Nanobody variants against a BPTI/Kunitz inhibitor domain-containing protein

The target was a BPTI/Kunitz inhibitor domain-containing protein from the melanogaster group: MKVYILIWTILALTADINGLVCNLEPFVQGSCLELTDLYSYVEYKNDCVYWQGCLLNGNHFSKKEECEDMCKQ

The starting nanobody, numbered sequentially along its chain, was: QWQLVESGGGLVQAGGSLRLSCTASGFTDPIYGMGWYRQTAGNEREWVAFINPDDRPQYADSVKGRFTISRDNAKNTVYLQMNSLKPEDTAVYYCAAFALTRYGGEFRLHEYWGQGTPVTVSS

Modelled complex:
């Protein structure tokens, strides 16, 4: 009977993936033509910091509330 | 008053090397990282390289393997070693500093720019 173990494992992996985004390098630069308003989580500040940059995957959020809900402790 | 002072530009033959340096002084906010951008006439400024507080470098694809960014923390100085230069690398190179600035109770990453140093690579 392994169904509940599998469900718990999936939930734990999902939580780890979200935590991984918050630990990714903030302010990753890029060569885009259009800069966007972004927020990146800075761990030692425990804060979501506004900057303008390229909309890339990782520790880049388009809304401060998303960054805070996911990363801020 | 903050300053970013660039040096090391000039004229060089294709295949040659130059080393740019940029010294930051007078900043009241902590500098998160420093980098280099370049601009040719009639075009927007293009990112070249960036170095973060842990000395982890990032490079634009067009310069990977040829350019190396490094930092001397004791002197607040960043360097760009440019090897195997091509005529396409001809540009004005700008030093940038990115500081964590507090505005109205929130932090922002604010960019500061040097005056630029011209680099010409002749064929």
């Amino acid at each position: 009977m392994k169904v509940y173990i599998l469900i718990w494992t999936i939930l734990a992996l999902t939580a780890d993936i979200n935590g991984l985004v918050c630990n990714l390098e903030p302010f990753v630069q890029g060569s885009c033509l259009e800069l966007t308003d972004l927020y990146s989580y800075v761990e030692y500040k425990n804060d979501c910091v506004y900057w303008q940059g390229c909309l890339l995957n990782g520790n880049h959020f388009s809304k401060k509330e998303e960054c805070e809900d996911m990363c801020k402790q | 008053q903050w300053q970013l002072v660039e040096s090391g530009g000039g004229l060089v033959q294709a295949g040659g090397s130059l080393r740019l340096s940029c010294t930051a002084s007078g900043f009241t906010d902590p500098i998160y990282g420093m980098g280099w951008y370049r601009q040719t006439a009639g075009n927007e400024r293009e990112w070249v390289a960036f170095i973060n507080p842990d000395d982890r470098p990032q490079y634009a694809d067009s310069v990977k393997g040829r350019f190396t960014i490094s930092r001397d923390n004791a002197k607040n100085t960043v360097y760009l070693q440019m090897n195997s230069l091509k005529p396409e690398d001809t540009a004005v190179y700008y030093c940038a500093a990115f500081a964590l600035t507090r505005y109205g109770g929130e932090f922002r990453l604010h960019e500061y720019w040097g005056q630029g140093t011209p680099v010409t690579v002749s064929s």

No binding measurements were used here, and every structure and outcome was a computed prediction.

Round 1. Variant Q58R, assessed against the target, gave a large predicted loss in affinity. Gln58, in the binder's CDR2 loop, had hydrogen-bonded to the backbone of target Gln29. With arginine, the complex could not be modelled reliably. The longer, charged side chain may have been unable to reproduce that bond, and the starting sequence remained the working design.

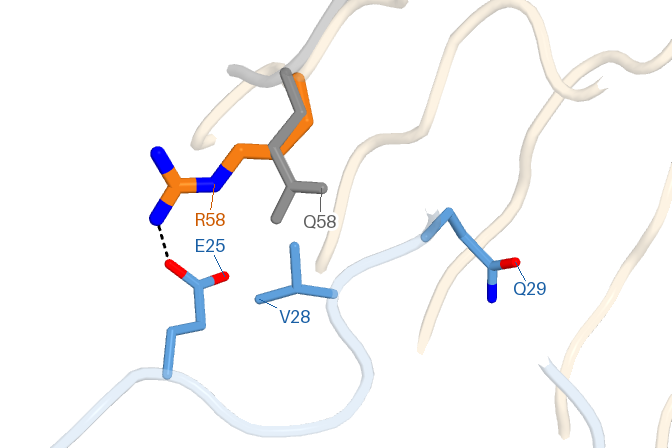
Q58R is shown with target Glu25, Val28 and Gln29, with the old side chain gray, the new one orange and the target residues blue. Only one of the repeated predictions is pictured each time, with dashes for its possible hydrogen bonds; the discussion ignores those that don't recur across predictions.

Round 2. With F107L, binding was expected to increase relative to the working design. In the binder's CDR3, leucine lay against target Lys45, Asp47 and Val49 just as phenylalanine had, and it kept the backbone-to-backbone hydrogen bond with target Tyr50. The unchanged partners did not explain the gain, though a smaller, more flexible hydrophobic group may have fitted them more easily. F107L was carried forward.

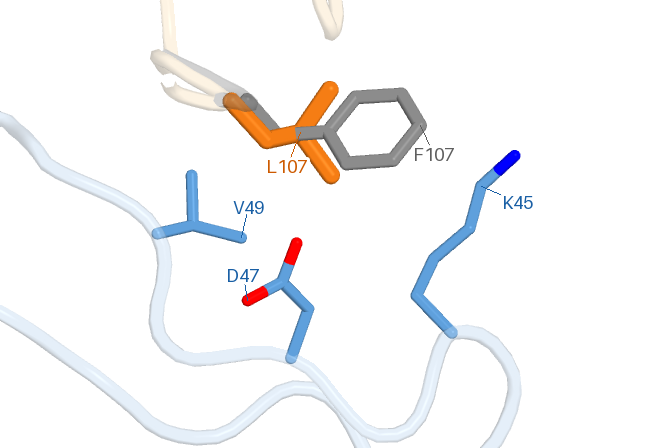
F107L is shown with target Lys45, Asp47 and Val49.

Round 3. Once E106W was in the sequence, predicted affinity was far lower. Binder Glu106, in CDR3, had only grazed target Tyr39, Tyr50 and Lys64, yet the tryptophan variant had no dependable binding geometry. Added bulk or lost attraction to the lysine could have been responsible. The edit was dropped.

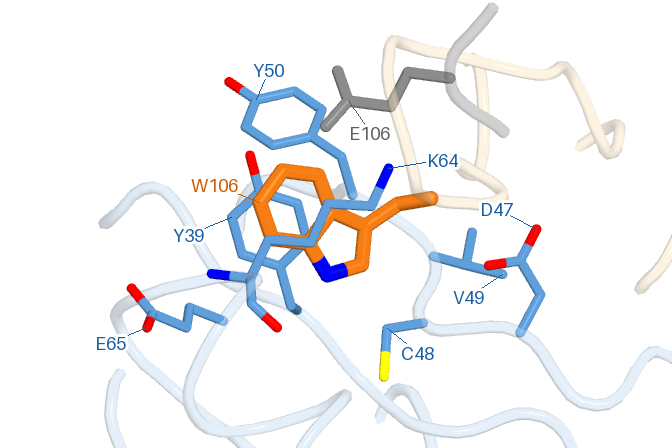
E106W is laid onto the earlier design's pose, near target Tyr39, Tyr50 and Lys64.

Round 4. Variant Q58W showed a large loss in computed affinity. In the working design, binder Gln58 rested against target Val28 while bonding to the backbone of target Gln29. Tryptophan left the binder's placement uncertain, perhaps because its rigid rings could not fit where a slender amide had. Glutamine stayed.

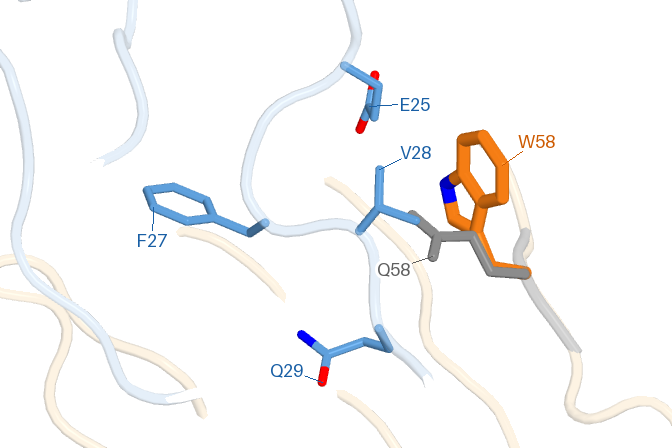
Q58W is overlaid on the earlier pose, with target Phe27, Val28 and Gln29.

Round 5. For E106N, binding was expected to fall far below that of the working design. The light contacts of binder Glu106 with target Tyr39, Tyr50 and Lys64 again gave way to an uncertain complex. Asparagine is small, so bulk could not explain both results at this position. Loss of the negative charge was a more plausible common cause, and glutamate was retained.

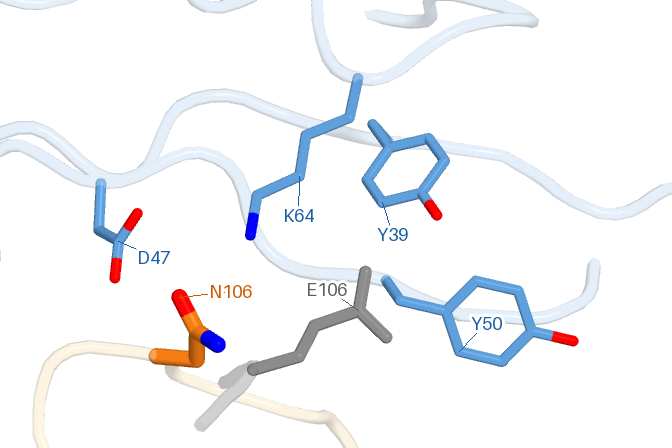
E106N is overlaid on the earlier pose, with target Tyr39, Tyr50 and Lys64.

Round 6. With Q58L in place, modelled affinity was much lower. No reliable arrangement replaced the contacts of binder Gln58 with target Val28 and Gln29. Leucine is close to glutamine in size, but its side chain cannot hydrogen-bond. Together with the arginine and tryptophan results, this suggested a need for a precisely placed polar group, and the edit was discarded.

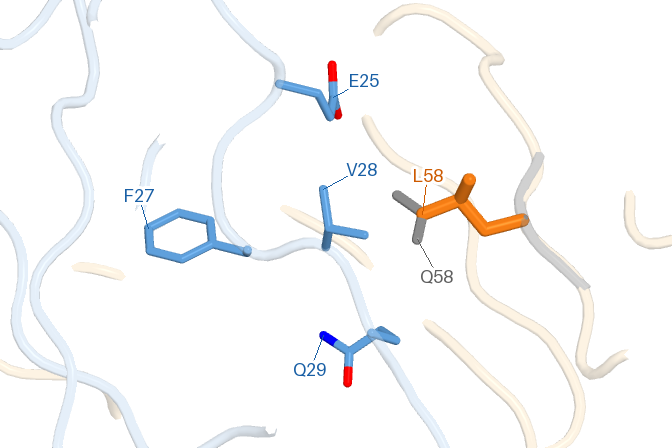
Q58L is overlaid on the earlier pose, with target Glu25, Val28 and Gln29.

Round 7. Variant Y32V brought a predicted loss in affinity. Tyr32, in the binder's CDR1, had packed against target Phe27, whereas valine scarcely reached target Phe27 and Tyr44. A salt bridge between binder Arg56 and target Glu25 also disappeared. The short side chain probably could not replace the contact between aromatic rings, and tyrosine stayed.

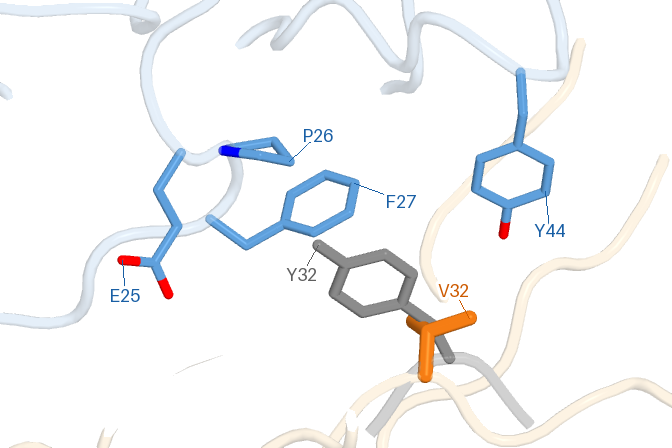
Y32V is shown with target Glu25, Phe27 and Tyr44.

Round 8. With L100E, binding was expected to decrease sharply relative to the working design. Binder Leu100, in CDR3, had sat loosely beside target Tyr44, Lys45 and Val49. Glutamate gained a hydrogen bond to that tyrosine and a salt bridge with that lysine. New polar contacts must repay the cost of stripping water from a charge, and here they may have fallen short. Leucine was kept.

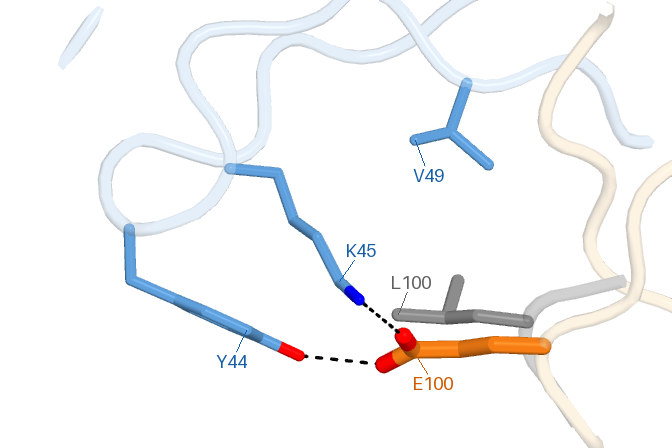
L100E is shown with target Tyr44, Lys45 and Val49.

Round 9. Once Y32I was introduced, predicted affinity was far lower. Isoleucine packed against target Phe27 as binder Tyr32 had, so the contacts alone did not account for the drop. As with valine, a branched aliphatic group may have been a poor substitute for a flat ring. The edit was set aside.

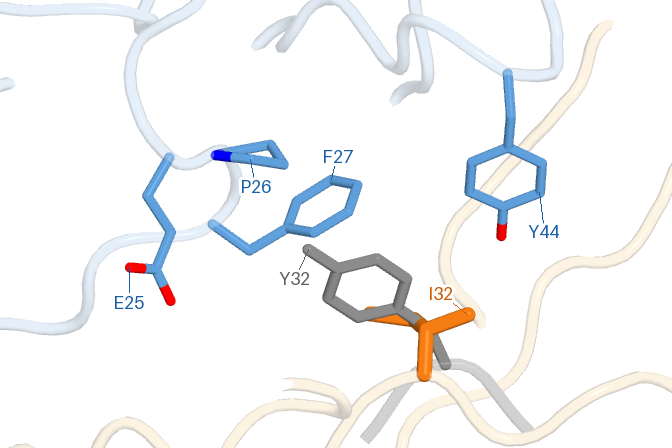
Y32I is shown with target Pro26, Phe27 and Tyr44.

Round 10. Variant Y32R produced a large loss in modelled affinity. Binder Tyr32 had lain against target Phe27, but the arginine variant could not be placed with confidence. A flexible cation may have suited this aromatic patch poorly, particularly with target Lys45 nearby. The working design was unchanged.

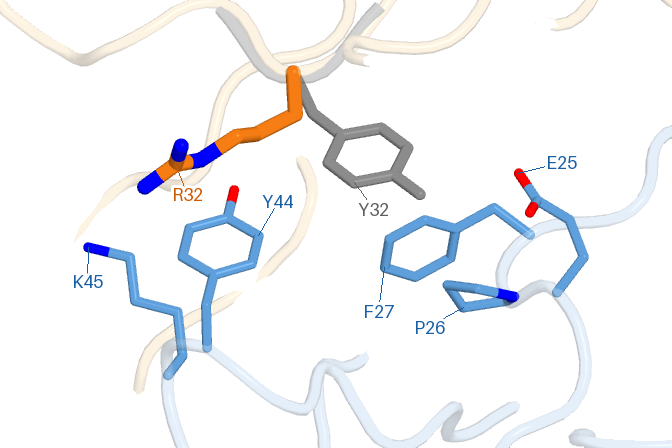
Y32R is overlaid on the earlier pose, with target Phe27, Tyr44 and Lys45.

Round 11. For P30E, binding was expected to rise above that of the working design. Binder Pro30, in CDR1, had made no lasting contact. Glutamate packed against and hydrogen-bonded to target Tyr44 and formed a salt bridge with target Lys45. Binder Glu106 also settled against target Tyr39 and Tyr50. L100E had found the same polar partners, so position 30 may have reached them with better geometry or less burial of the charge. P30E joined F107L in the working design.

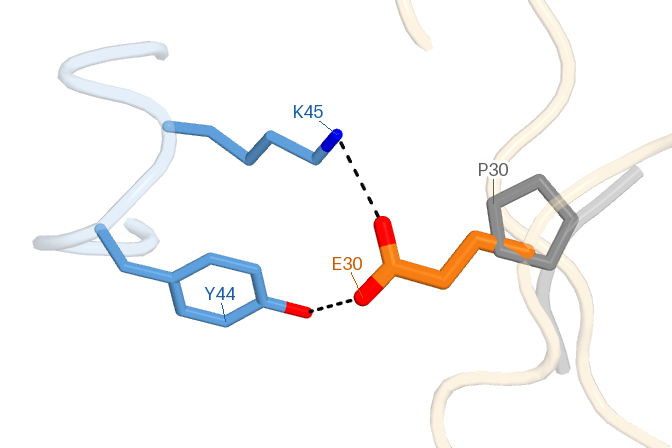
P30E is shown with target Tyr44 and Lys45.

Round 12. With Y32H in the sequence, computed affinity was lower. Histidine preserved the packing against target Phe27 and added a hydrogen bond to target Tyr44, which binder Leu100 now also leaned on. However, binder Glu30 lost its own bond to that tyrosine, and binder Glu106 lost its packing against target Tyr39. The new bond may simply have displaced a more useful one. Tyr32 was retained.

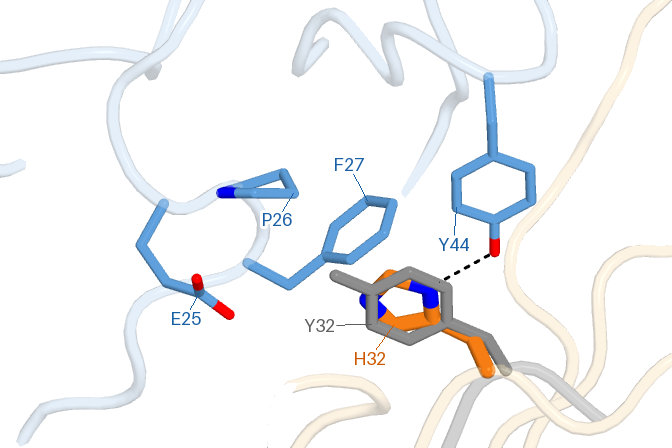
Y32H is shown with target Phe27 and Tyr44.

Round 13. Variant L100I showed essentially no change in predicted affinity. Isoleucine kept leucine's contacts with target Lys45 and Val49 and also reached target Val42. Binder Tyr32 and Asn52 gained packing against target Pro26 and Glu25, respectively. Meanwhile, binder Arg56 lost its salt bridge with target Glu25, and binder Glu106 lost its hydrogen bond and packing with target Tyr39. These shifts may have cancelled out, and leucine stayed.

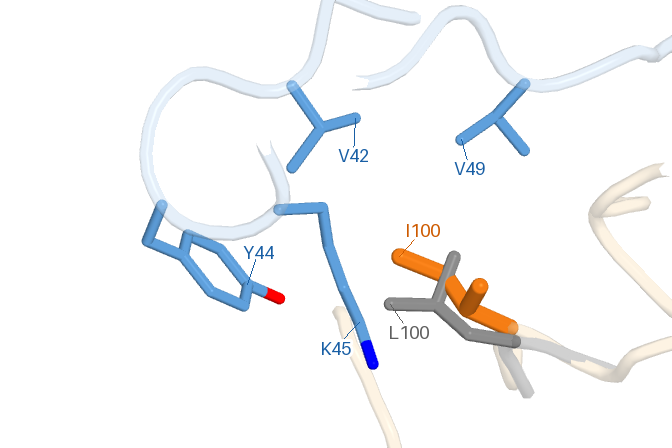
L100I is shown with target Val42, Lys45 and Val49.

Round 14. With L107E, binding was expected to decrease relative to the working design. Like binder Leu107, glutamate lay against target Lys45 and Val49 and kept the backbone bond to target Tyr50. It added a salt bridge with the lysine but brought its charge close to target Asp47, and repulsion plausibly outweighed the benefit. Binder Glu106 also lost its hold on target Tyr39, while binder Asn52 gained packing against target Glu25. The edit was dropped.

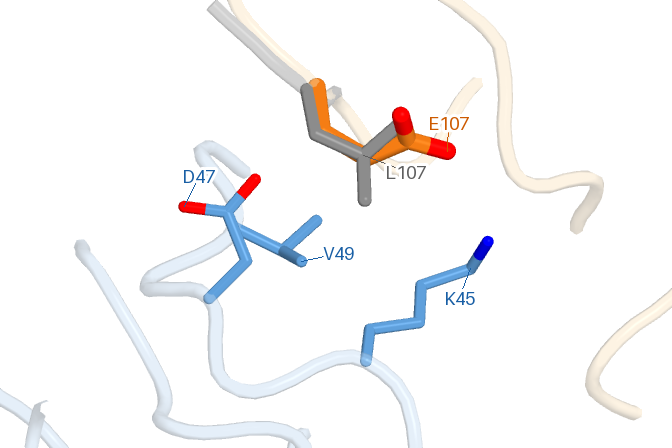
L107E is shown with target Lys45, Asp47 and Val49.

Round 15. Once R108W was in place, modelled affinity was about the same. At this CDR3 position, arginine and tryptophan both rested on target Tyr50, suggesting that an extended surface mattered more than charge. Any benefit from the rings may have been offset as binder Glu106 lost its contacts with target Tyr39 and Tyr50. Arginine stayed.

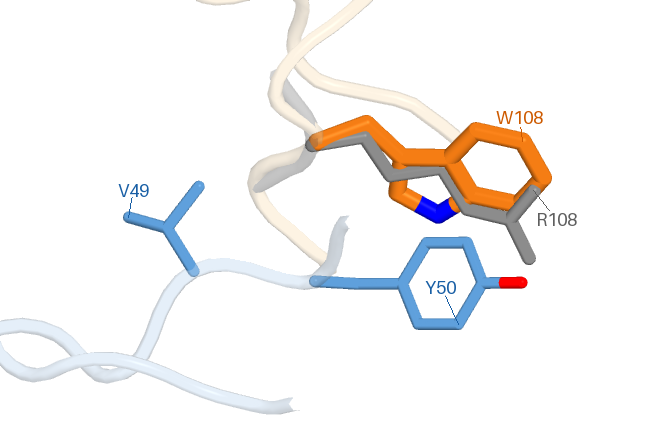
R108W is shown with target Val49 and Tyr50.

Round 16. Variant E111R gave a predicted gain in affinity. Binder Glu111, in CDR3, had lacked a consistent partner, whereas arginine hydrogen-bonded to target Gln29 and the backbone of target Gln52. Its reach and multiple hydrogen-bond donors probably suited these neutral polar groups. Binder Phe98 also gained packing against target Gln29, although binder Leu100 and Glu106 lost theirs against target Lys45 and Tyr39, respectively. E111R was kept.

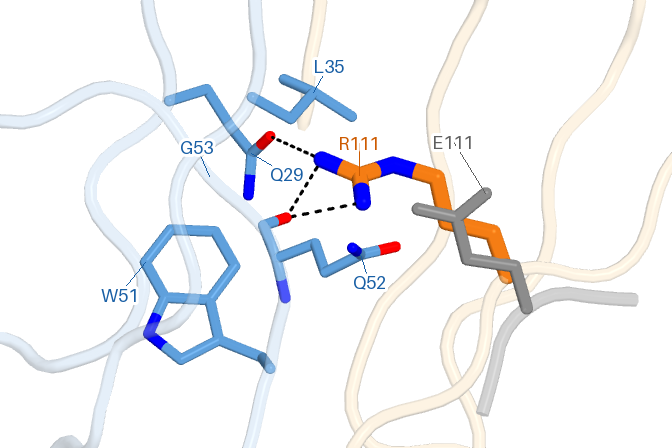
E111R is shown with target Gln29 and Gln52.

The best design overall was P30E+F107L+E111R, with a confidently modelled interface and far better predicted binding than the start: QWQLVESGGGLVQAGGSLRLSCTASGFTDEIYGMGWYRQTAGNEREWVAFINPDDRPQYADSVKGRFTISRDNAKNTVYLQMNSLKPEDTAVYYCAAFALTRYGGELRLHRYWGQGTPVTVSS

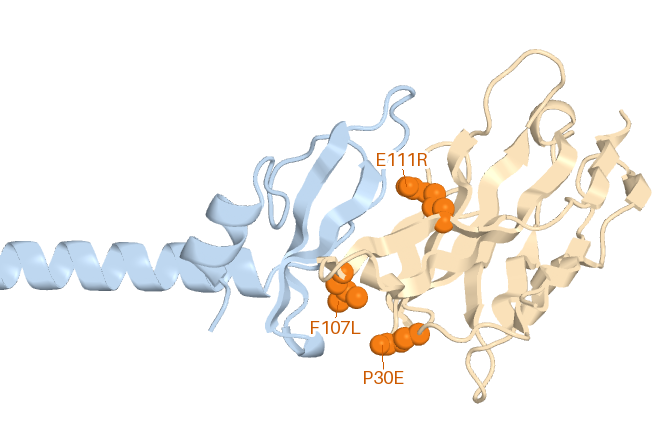
The whole final complex is shown with the target pale blue, the binder pale orange and the side chains that differ from the start as orange spheres.

For this target, the predictions favored a binder whose Leu107 and Leu109 paired their backbones with target Tyr50, their hydrophobic side chains covering target Lys45 and Val49, and Phe27 and Trp51, respectively. Target Gln29 was a second focus, surrounded by binder Trp47, Phe50 and Phe98 and hydrogen-bonded by binder Gln58 and Arg111. Those three aromatics and Leu109 were never varied, so their importance was inferred from contacts alone.

Among the binder positions tested, the predictions favored glutamine at 58, tyrosine at 32 against target Phe27, a long hydrogen-bond donor at 111, and glutamate both at 106 and at 30, where it met target Tyr44 and Lys45. Position 100 accepted leucine or isoleucine, and 108 accepted arginine or tryptophan. The changes to avoid were the tested replacements of binder Tyr32, Gln58 and Glu106, along with glutamate at 100 or 107, where predicted binding weakened despite a new salt bridge.